Designing a minibinder against a histidine phosphatase family protein

The site on this histidine phosphatase family protein posed a mixed chemical problem. A pocket lined with arginines and histidines lay beside a loop bearing a tryptophan, so a binder had to displace water from charged groups while also fitting against an aromatic ring. All structures and outcomes described here came from computation, not from measurement.

Target sequence: MMARAGAGPLRRLVVLRHAKSAWPTGVPDHERPLAPRGRRDAPAAGRALAEADCLPDLALCSTAVRARQTWELAAEQWGTPPPVRLDERLYGADVPELLDAVREVPDQVRTLLLIGHNPGLEELVLELAGDGLDDALDEVRTKFPTSAVAILAWHGGSWQELAPGTALLTDVTVPRGKKH

Starting binder, 74 residues: GLSPEELEEIAAQAKRHPRYLETYEALFDRLEVAEDLQRDLLRIAADSDLDNDEEFAAQVPFFLSAIEEYDRAQ

This is the structural model for those sequences.
């Protein structure tokens, strides 16, 4: 039931839902950009990861414009951003599709950032977490809104080993930027 | 398509019901939206993050336009 400890190196999966997006008429969903609030919140998400000492070694990001913009604005908050892989499979992905992409990540990656969409991200967090600190699980069950960050900690020799119930949900935050 | 009165009722229902996805499911069923399009539109709607009825009202024309474009392409 509990997330396993001591079976390989510590790894973190950081799950970031893209920031608040606009709904312009005549624009395909894949091309919808961030709204002004999202452009403030994405940098706040980047700062939250730095404050949590959870900067990624690699990012996997949906090809949707709103996800790419979230990545770019968050990564601007860091000194040397890691490589990012844009992956079409993450656009509107369900849990199996998300796991397939995550399990392909090279084993030298210790902290992976996954930027995508609901409901798949919310479901993935709840599926992978065997337990959670404080109220984190209840927070995700209630709502995993735009810009929300969930940090899943687990031990394993390979990303192929990541499976339902193997991680501990250590942090859930919903960074918001200040309106000027 | 939908009449102005039907659009007003959908907006009013959304204001009373914070889970807008159920509103979209009923709308697409009533409009007899093709199954493949309905699945795509519901996936898009499920990824919405609406704080209030003004945002919902701004979102509805997006979906109606997508349905109209699909019907034109048939």
């Amino acid at each position: 039931m509990m997330a396993r400890a001591g079976a390989g190196p510590l790894r973190r999966l950081v799950v970031l839902r893209h920031a608040k997006s606009a709904w312009p008429t005549g624009v395909p969903d894949h091309e919808r950009p961030l709204a002004p609030r999202g452009r403030r919140d994405a940098p706040a998400a980047g700062r939250a990861l730095a404050e949590a000492d959870c900067l990624p070694d690699l990012a996997l990001c949906s090809t949707a414009v709103r996800a790419r913009q979230t990545w770019e604005l968050a990564a601007e908050q860091w000194g040397t951003p890691p490589p990012v892989r844009l992956d079409e499979r993450l656009y509107g992905a369900d849990v199996p599709e998300l796991l397939d992409a995550v399990r392909e990540v090279p084993d030298q990656v210790r902290t992976l950032l996954l930027i995508g969409h609901n409901p798949g991200l919310e479901e993935l967090v709840l599926e992978l977490a065997g337990d959670g600190l404080d109220d984190a699980l209840d927070e995700v069950r209630t709502k995993f809104p735009t810009s929300a960050v969930a940090i899943l900690a687990w031990h394993g020799g390979s990303w192929q080993e990541l499976a339902p119930g193997t991680a501990l949900l250590t942090d859930v935050t919903v960074p918001r930027g200040k309106k000027h | 398509g939908l009449s102005p009165e039907e659009l007003e009722e959908i907006a009013a229902q959304a204001k009373r019901h914070p889970r807008y996805l159920e509103t979209y499911e009923a709308l697409f069923d009533r409009l007899e939206v093709a199954e493949d399009l309905q699945r795509d539109l519901l996936r898009i709607a499920a990824d919405s993050d609406l704080d209030n009825d003004e945002e919902f009202a701004a979102q509805v024309p997006f979906f109606l336009s997508a349905i109209e474009e699909y019907d034109r392409a048939q």

In the starting model, binder D47, at the end of helix 2, reached into the pocket formed by target R17, H18, R66, H117 and N118. In the binder's following loop, D49 paired with target K143, and D51 with target K20 and R37. Binder E55, on helix 3, also paired with K20, while binder I44, S48, Q59, F62 and F63 gathered around target W23. Each new design was made from the working design, meaning the best one so far.

The P61A design was predicted to bind far more strongly than the starting binder. Both proline and alanine at this helix 3 position only grazed target T25, but binder L50 now rested against target W23, and binder S65 against T25. Proline interrupts a helix's backbone hydrogen bonds, so removing it probably let helix 3 settle better against the target. This became the working design.

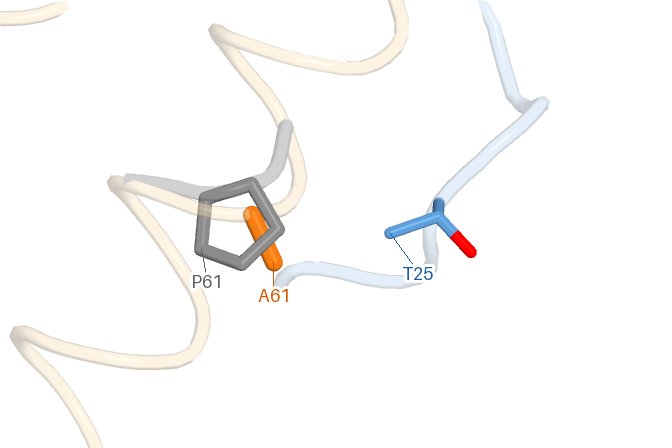
P61A is shown beside target T25, with the old side chain in gray, the new one in orange and the target in blue. These views use one predicted model apiece and draw its polar contacts as dashes; the text counts only contacts that most of the models share.

Introduced together, I44R, Q59W and S65Q were a large setback for predicted binding. Binder I44 had lain against target W23 and D29, Q59 against W23, and S65 against T25. The new design could not be placed reliably on the target. Three larger side chains may have crowded this surface, but none could be blamed individually.

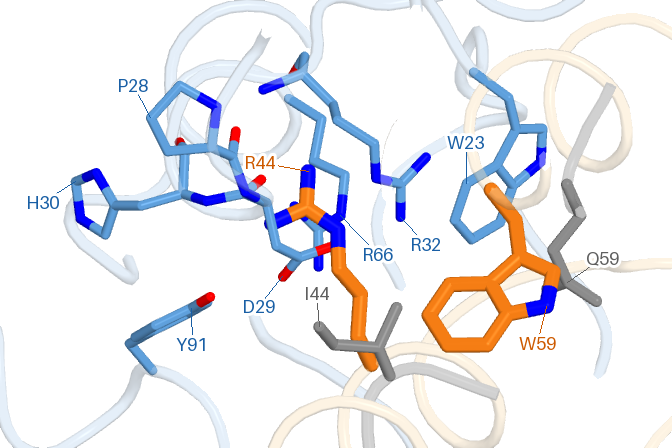
I44R and Q59W are laid onto the earlier pose, near target W23, D29 and R32.

What I44V, S48I and E55P did to modelled binding was reduce it sharply. V44 kept the contacts with target W23 and D29. I48 still touched W23 but lacked the serine's backbone hydrogen bond to target R17, and P55 gave up the salt bridge to target K20. Binder D49 also lost its links to K20 and K143, suggesting that the combination had disturbed the binder's loop.

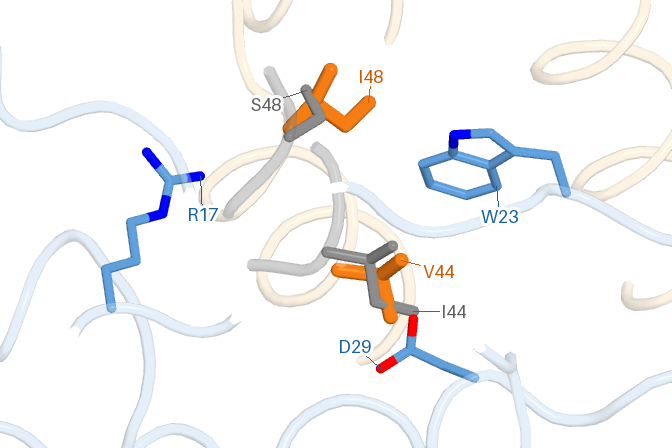
I44V and S48I are shown with target R17, W23 and D29.

Applied alone, Q59W was predicted to be detrimental to binding. The tryptophan on helix 3 lay against target W23, as the glutamine had, and binder A58 joined it. However, binder F62 parted from target R32, S65 from target T25, and D49 from target K143. The larger ring seemed to fit at the expense of other contacts.

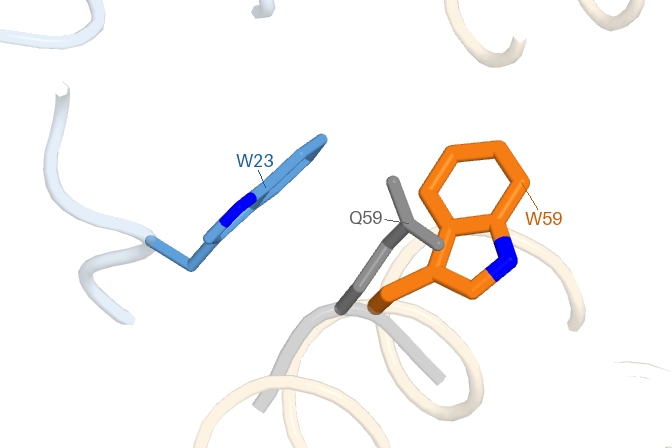
Q59W is shown beside target W23.

F62K was worth a look because it severely impaired computed binding. The phenylalanine on helix 3 had spanned target W23, D29 and R32, whereas lysine reached only W23, and binder S48 and L50 came away from that tryptophan. A flexible, positive chain was probably a poor substitute for a flat ring, particularly near an arginine.

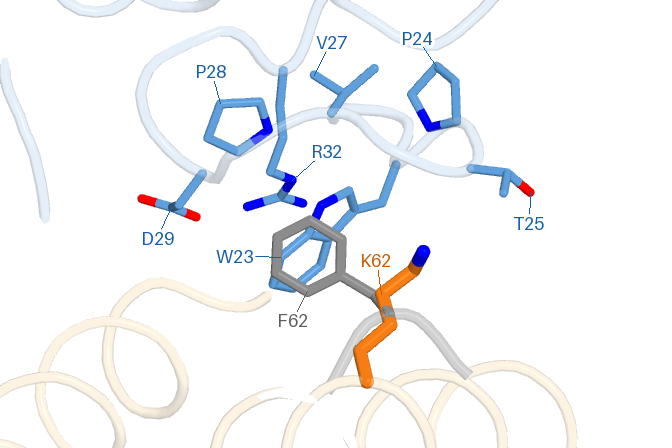
F62K is shown among target W23, V27, D29 and R32.

The design carrying E55Q and F62L was expected to bind far less strongly than the working design. Q55 traded the salt bridge with target K20 for contact with W23, and L62 merely brushed target V27. The binder shifted, its R43 picking up target G92 and D94 while its I44 left W23. Either mutation could have driven the move.

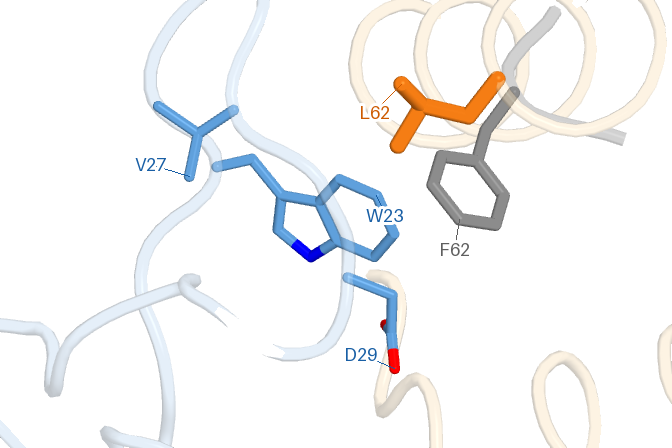
F62L is shown with target W23, V27 and D29, with the old binder laid onto the new pose.

Introduced by itself, F62V was a major setback for predicted binding. Valine still met target W23 but not D29 or R32, and binder I44 and S48 both lost contact with W23. Hydrophobic character alone therefore appeared insufficient here. Taken with the lysine result, this pointed to a need for the ring's breadth and shape.

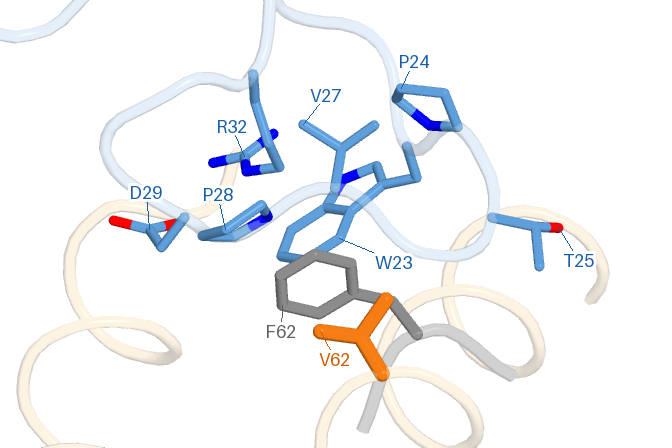
F62V is shown among target W23, V27, D29 and R32.

The effect of D49E, A58Q and A61I on modelled binding was to reduce it. The longer acid in the binder's loop kept its hydrogen bonds to target K20 and T146 but paired with R37 and R176 instead of K143. On helix 3, Q58 still only skimmed target W23, I61 had no lasting contact, and S65 left target T25. The new salt bridges apparently did not offset the combined cost.

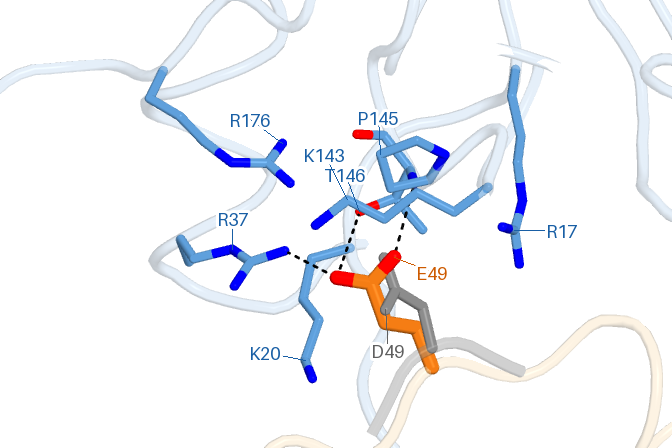
D49E is shown with target K20, R37, K143, T146 and R176.

Applied to the working design, E55N was predicted to weaken binding. The shorter, neutral asparagine hardly reached target K20, with which the glutamate had formed a salt bridge. Binder D49 gained a pairing with target R17 but lost its links to K20 and K143. An acid at position 55 probably helped hold K20 against the binder's loop.

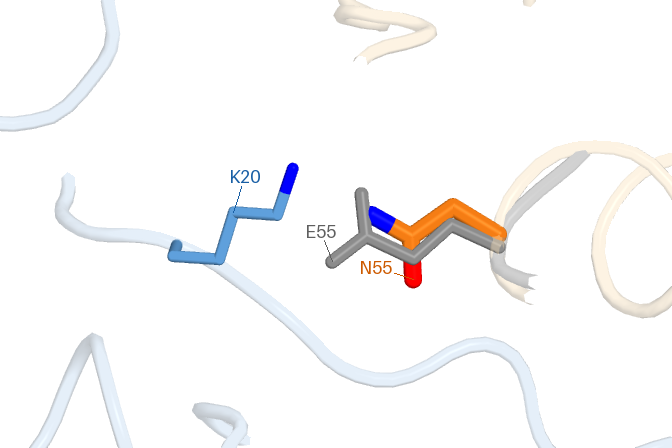
E55N is shown beside target K20.

D47K with D51N was notable for greatly impairing computed binding. Binder D47 had formed salt bridges with target R17 and R66 and hydrogen bonds with H18 and H117, while D51 had paired with target K20 and R37. No dependable bound arrangement emerged after the change. Lysine would plausibly be repelled by so positive a pocket, though its effect was not separated from that of D51N.

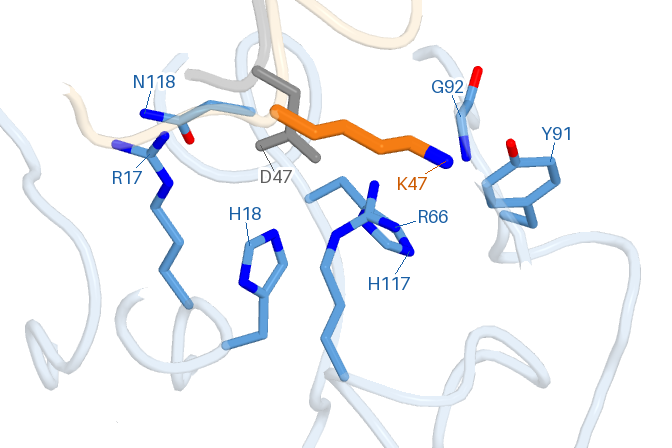
D47K is laid onto the earlier pose, among target R17, H18, R66 and H117.

The S48W design was predicted to bind much more weakly than the working design. The loop serine had nestled against target W23 while its backbone hydrogen-bonded to target R17. With tryptophan, the binder's placement became uncertain. There was probably too little room for a large ring at this turn between binder D47 and D49.

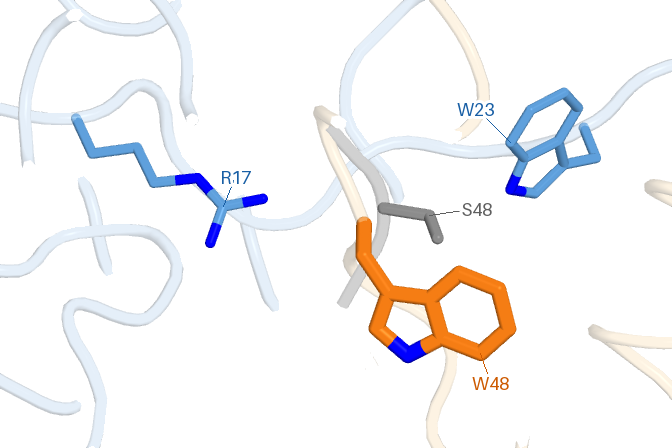
S48W is shown with target R17 and W23.

Introduced together, L2F, L7R and A58E were an improvement for predicted binding. Binder positions 2, near the chain's start, and 7, on helix 1, had no persistent target contact before or after. E58 leaned on target W23, which alanine had scarcely reached. Binder D47 added packing against target H18, D49 switched from target K143 to R17, and L50 left W23. These mixed changes did not clearly explain the gain. All three mutations joined P61A in the working design.

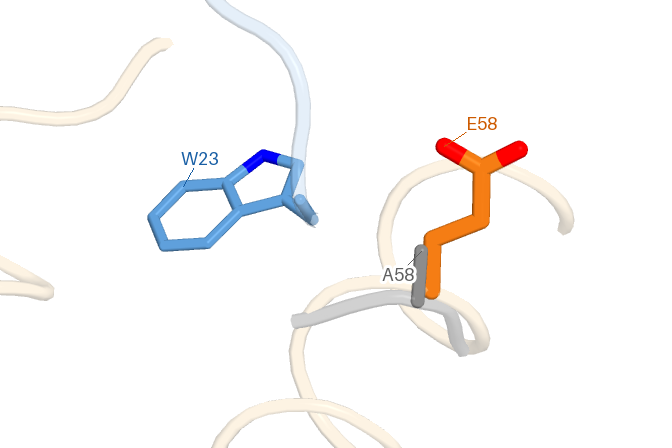
A58E is shown beside target W23.

What S48P did to modelled binding was reduce it drastically. The serine had rested on target W23, and the proline design found no convincing position on the target. Since proline is compact, bulk was a less likely cause than its restricted backbone and missing amide hydrogen, which may have distorted the loop.

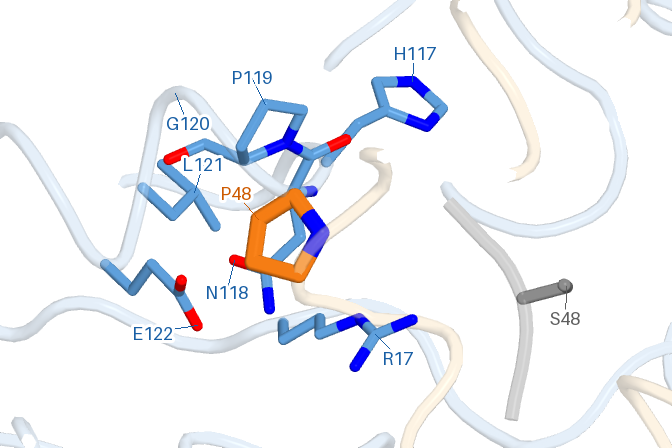
S48P is laid onto the earlier pose, near target R17, H117, N118 and P119.

Applied together, A46D, D51E and A61Q were predicted to be highly detrimental to binding. Like the alanines before them, D46 on helix 2 only brushed target N118 and P119, and Q61 only brushed target T25. E51 kept the salt bridge to target R37 but lost the one to K20, and binder D49 swung from target R17 back to K143. Aspartate may have suited the space between K20 and R37 better, although this design did not isolate that change.

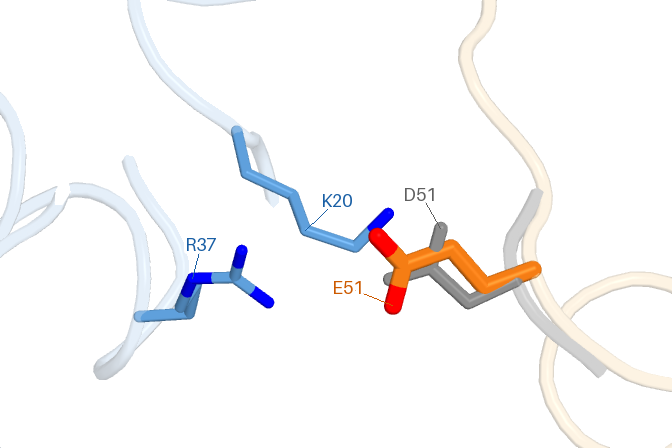
D51E is shown with target K20 and R37.

The combination of D47E, S48N and E58D merited a look because it impaired computed binding. E47 made only a backbone hydrogen bond to target R17, without the aspartate's salt bridges or its bonds to the histidines. N48 and D58 both stayed against target W23, and N48 added a hydrogen bond to target R32. With the charge unchanged, the lost pocket contacts suggested that length mattered at position 47, though the other mutations may have contributed.

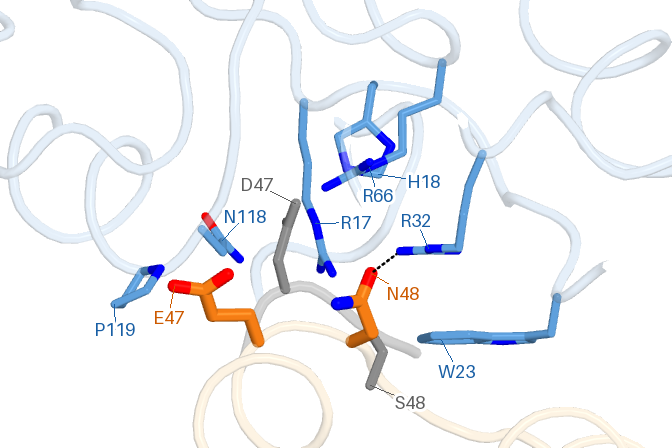
D47E and S48N are shown with target R17, H18, W23, R32 and R66.

The D49P design was expected to bind far less strongly than the working design. The aspartate had paired with target R17, hydrogen-bonded to K20 and T146, and lain against P145. The proline design could not be positioned with any certainty. It removed a charge and constrained the binder's loop, and either might have been responsible.

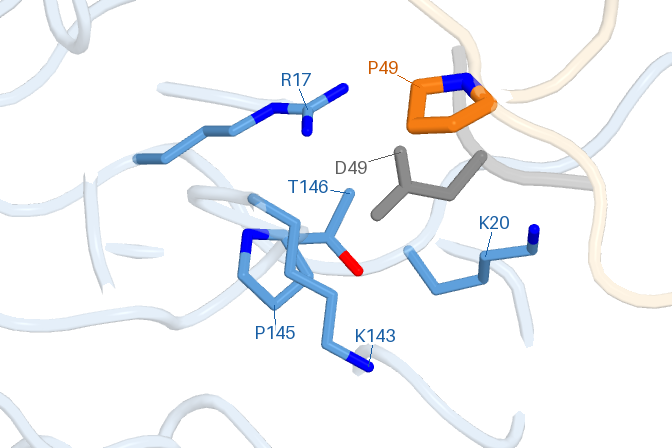
D49P is shown with target R17, K20, P145 and T146.

Introduced as a pair, E55K and A61Q were a severe setback for predicted binding. Binder E55 had paired with target K20, whereas A61 had made only glancing contact with target T25. No reliable complex was obtained. Repulsion between the two lysines would fit the earlier E55N result, but A61Q was never tested alone.

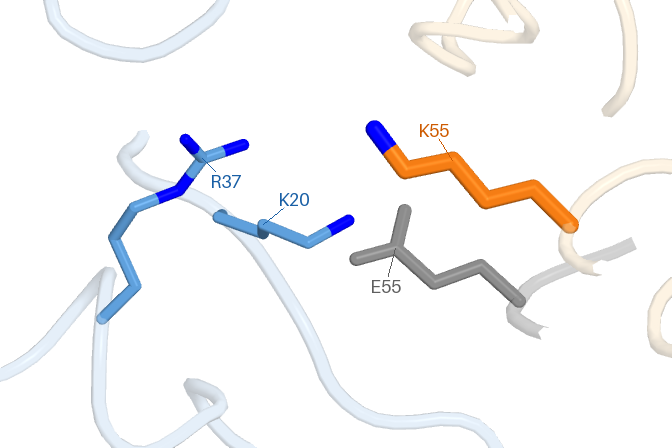
E55K is shown with target K20 and R37.

The effect of A14R and T23F on modelled binding was to improve it greatly. Neither helix 1 position had been in steady contact with the target. R14 now lay against target T142 and hydrogen-bonded to its backbone, while F23 remained out of contact. Binder G1 also gained a backbone hydrogen bond with target V172, and F2 engaged target E139. The long arginine may have helped recruit this additional surface, though an indirect role for F23 remained possible. Both mutations were kept.

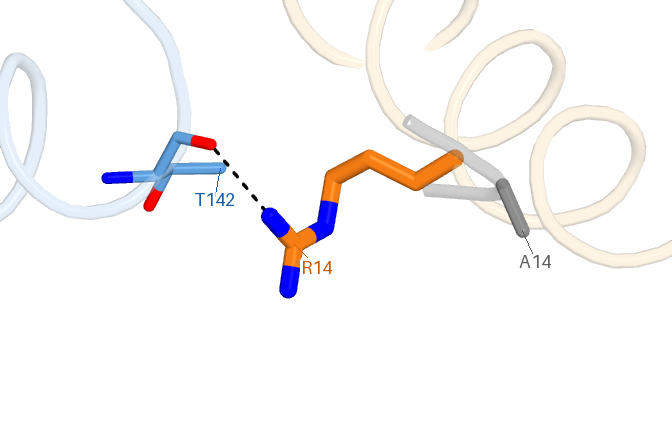
A14R is shown beside target T142, with the old binder laid onto the new pose.

That design was the best overall, carrying L2F, L7R, A14R, T23F, A58E and P61A. It was predicted to bind far more strongly than the starting binder, and its interface was modelled with confidence.

Final sequence: GFSPEEREEIAAQRKRHPRYLEFYEALFDRLEVAEDLQRDLLRIAADSDLDNDEEFAEQVAFFLSAIEEYDRAQ

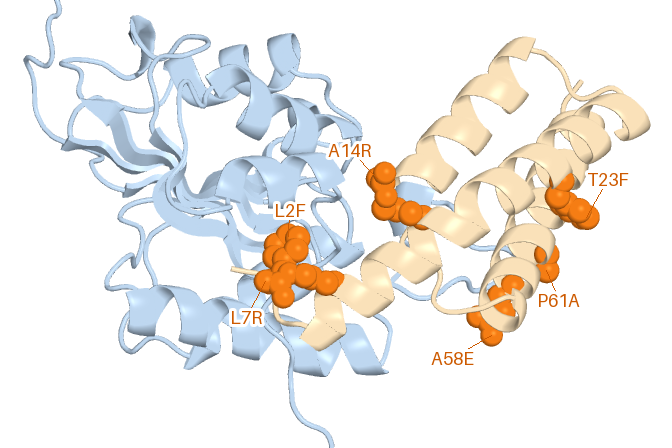
The whole final complex is shown with the target in pale blue, the binder in pale orange and the side chains that differ from the start as orange spheres.

The predictions favored a binder that met this target's positive charges with well-fitted acids. Binder D47 served the pocket of target R17, R66, H18 and H117, D49 reached target R17 and K143, D51 bridged target K20 and R37, and E55 supported K20. Designs that neutralized, reversed or lengthened these acids all fared worse, although most carried other mutations too. Around target W23, the predictions favored an aromatic F62, a small S48 and the original I44 and Q59 on the binder, with alanine in place of proline at position 61.

They also favored extending the interface along the binder's first helix and chain end. In the final model, binder R14 met target T142, R7 paired with target E139, and F2 lay against target V172 and V174, though their separate contributions were unresolved. The changes to avoid, by these predictions, were proline in the contact loop or helix 3, tryptophan at binder position 48 or 59, loss of the ring at position 62, and lysine in place of the acids facing the target's basic residues.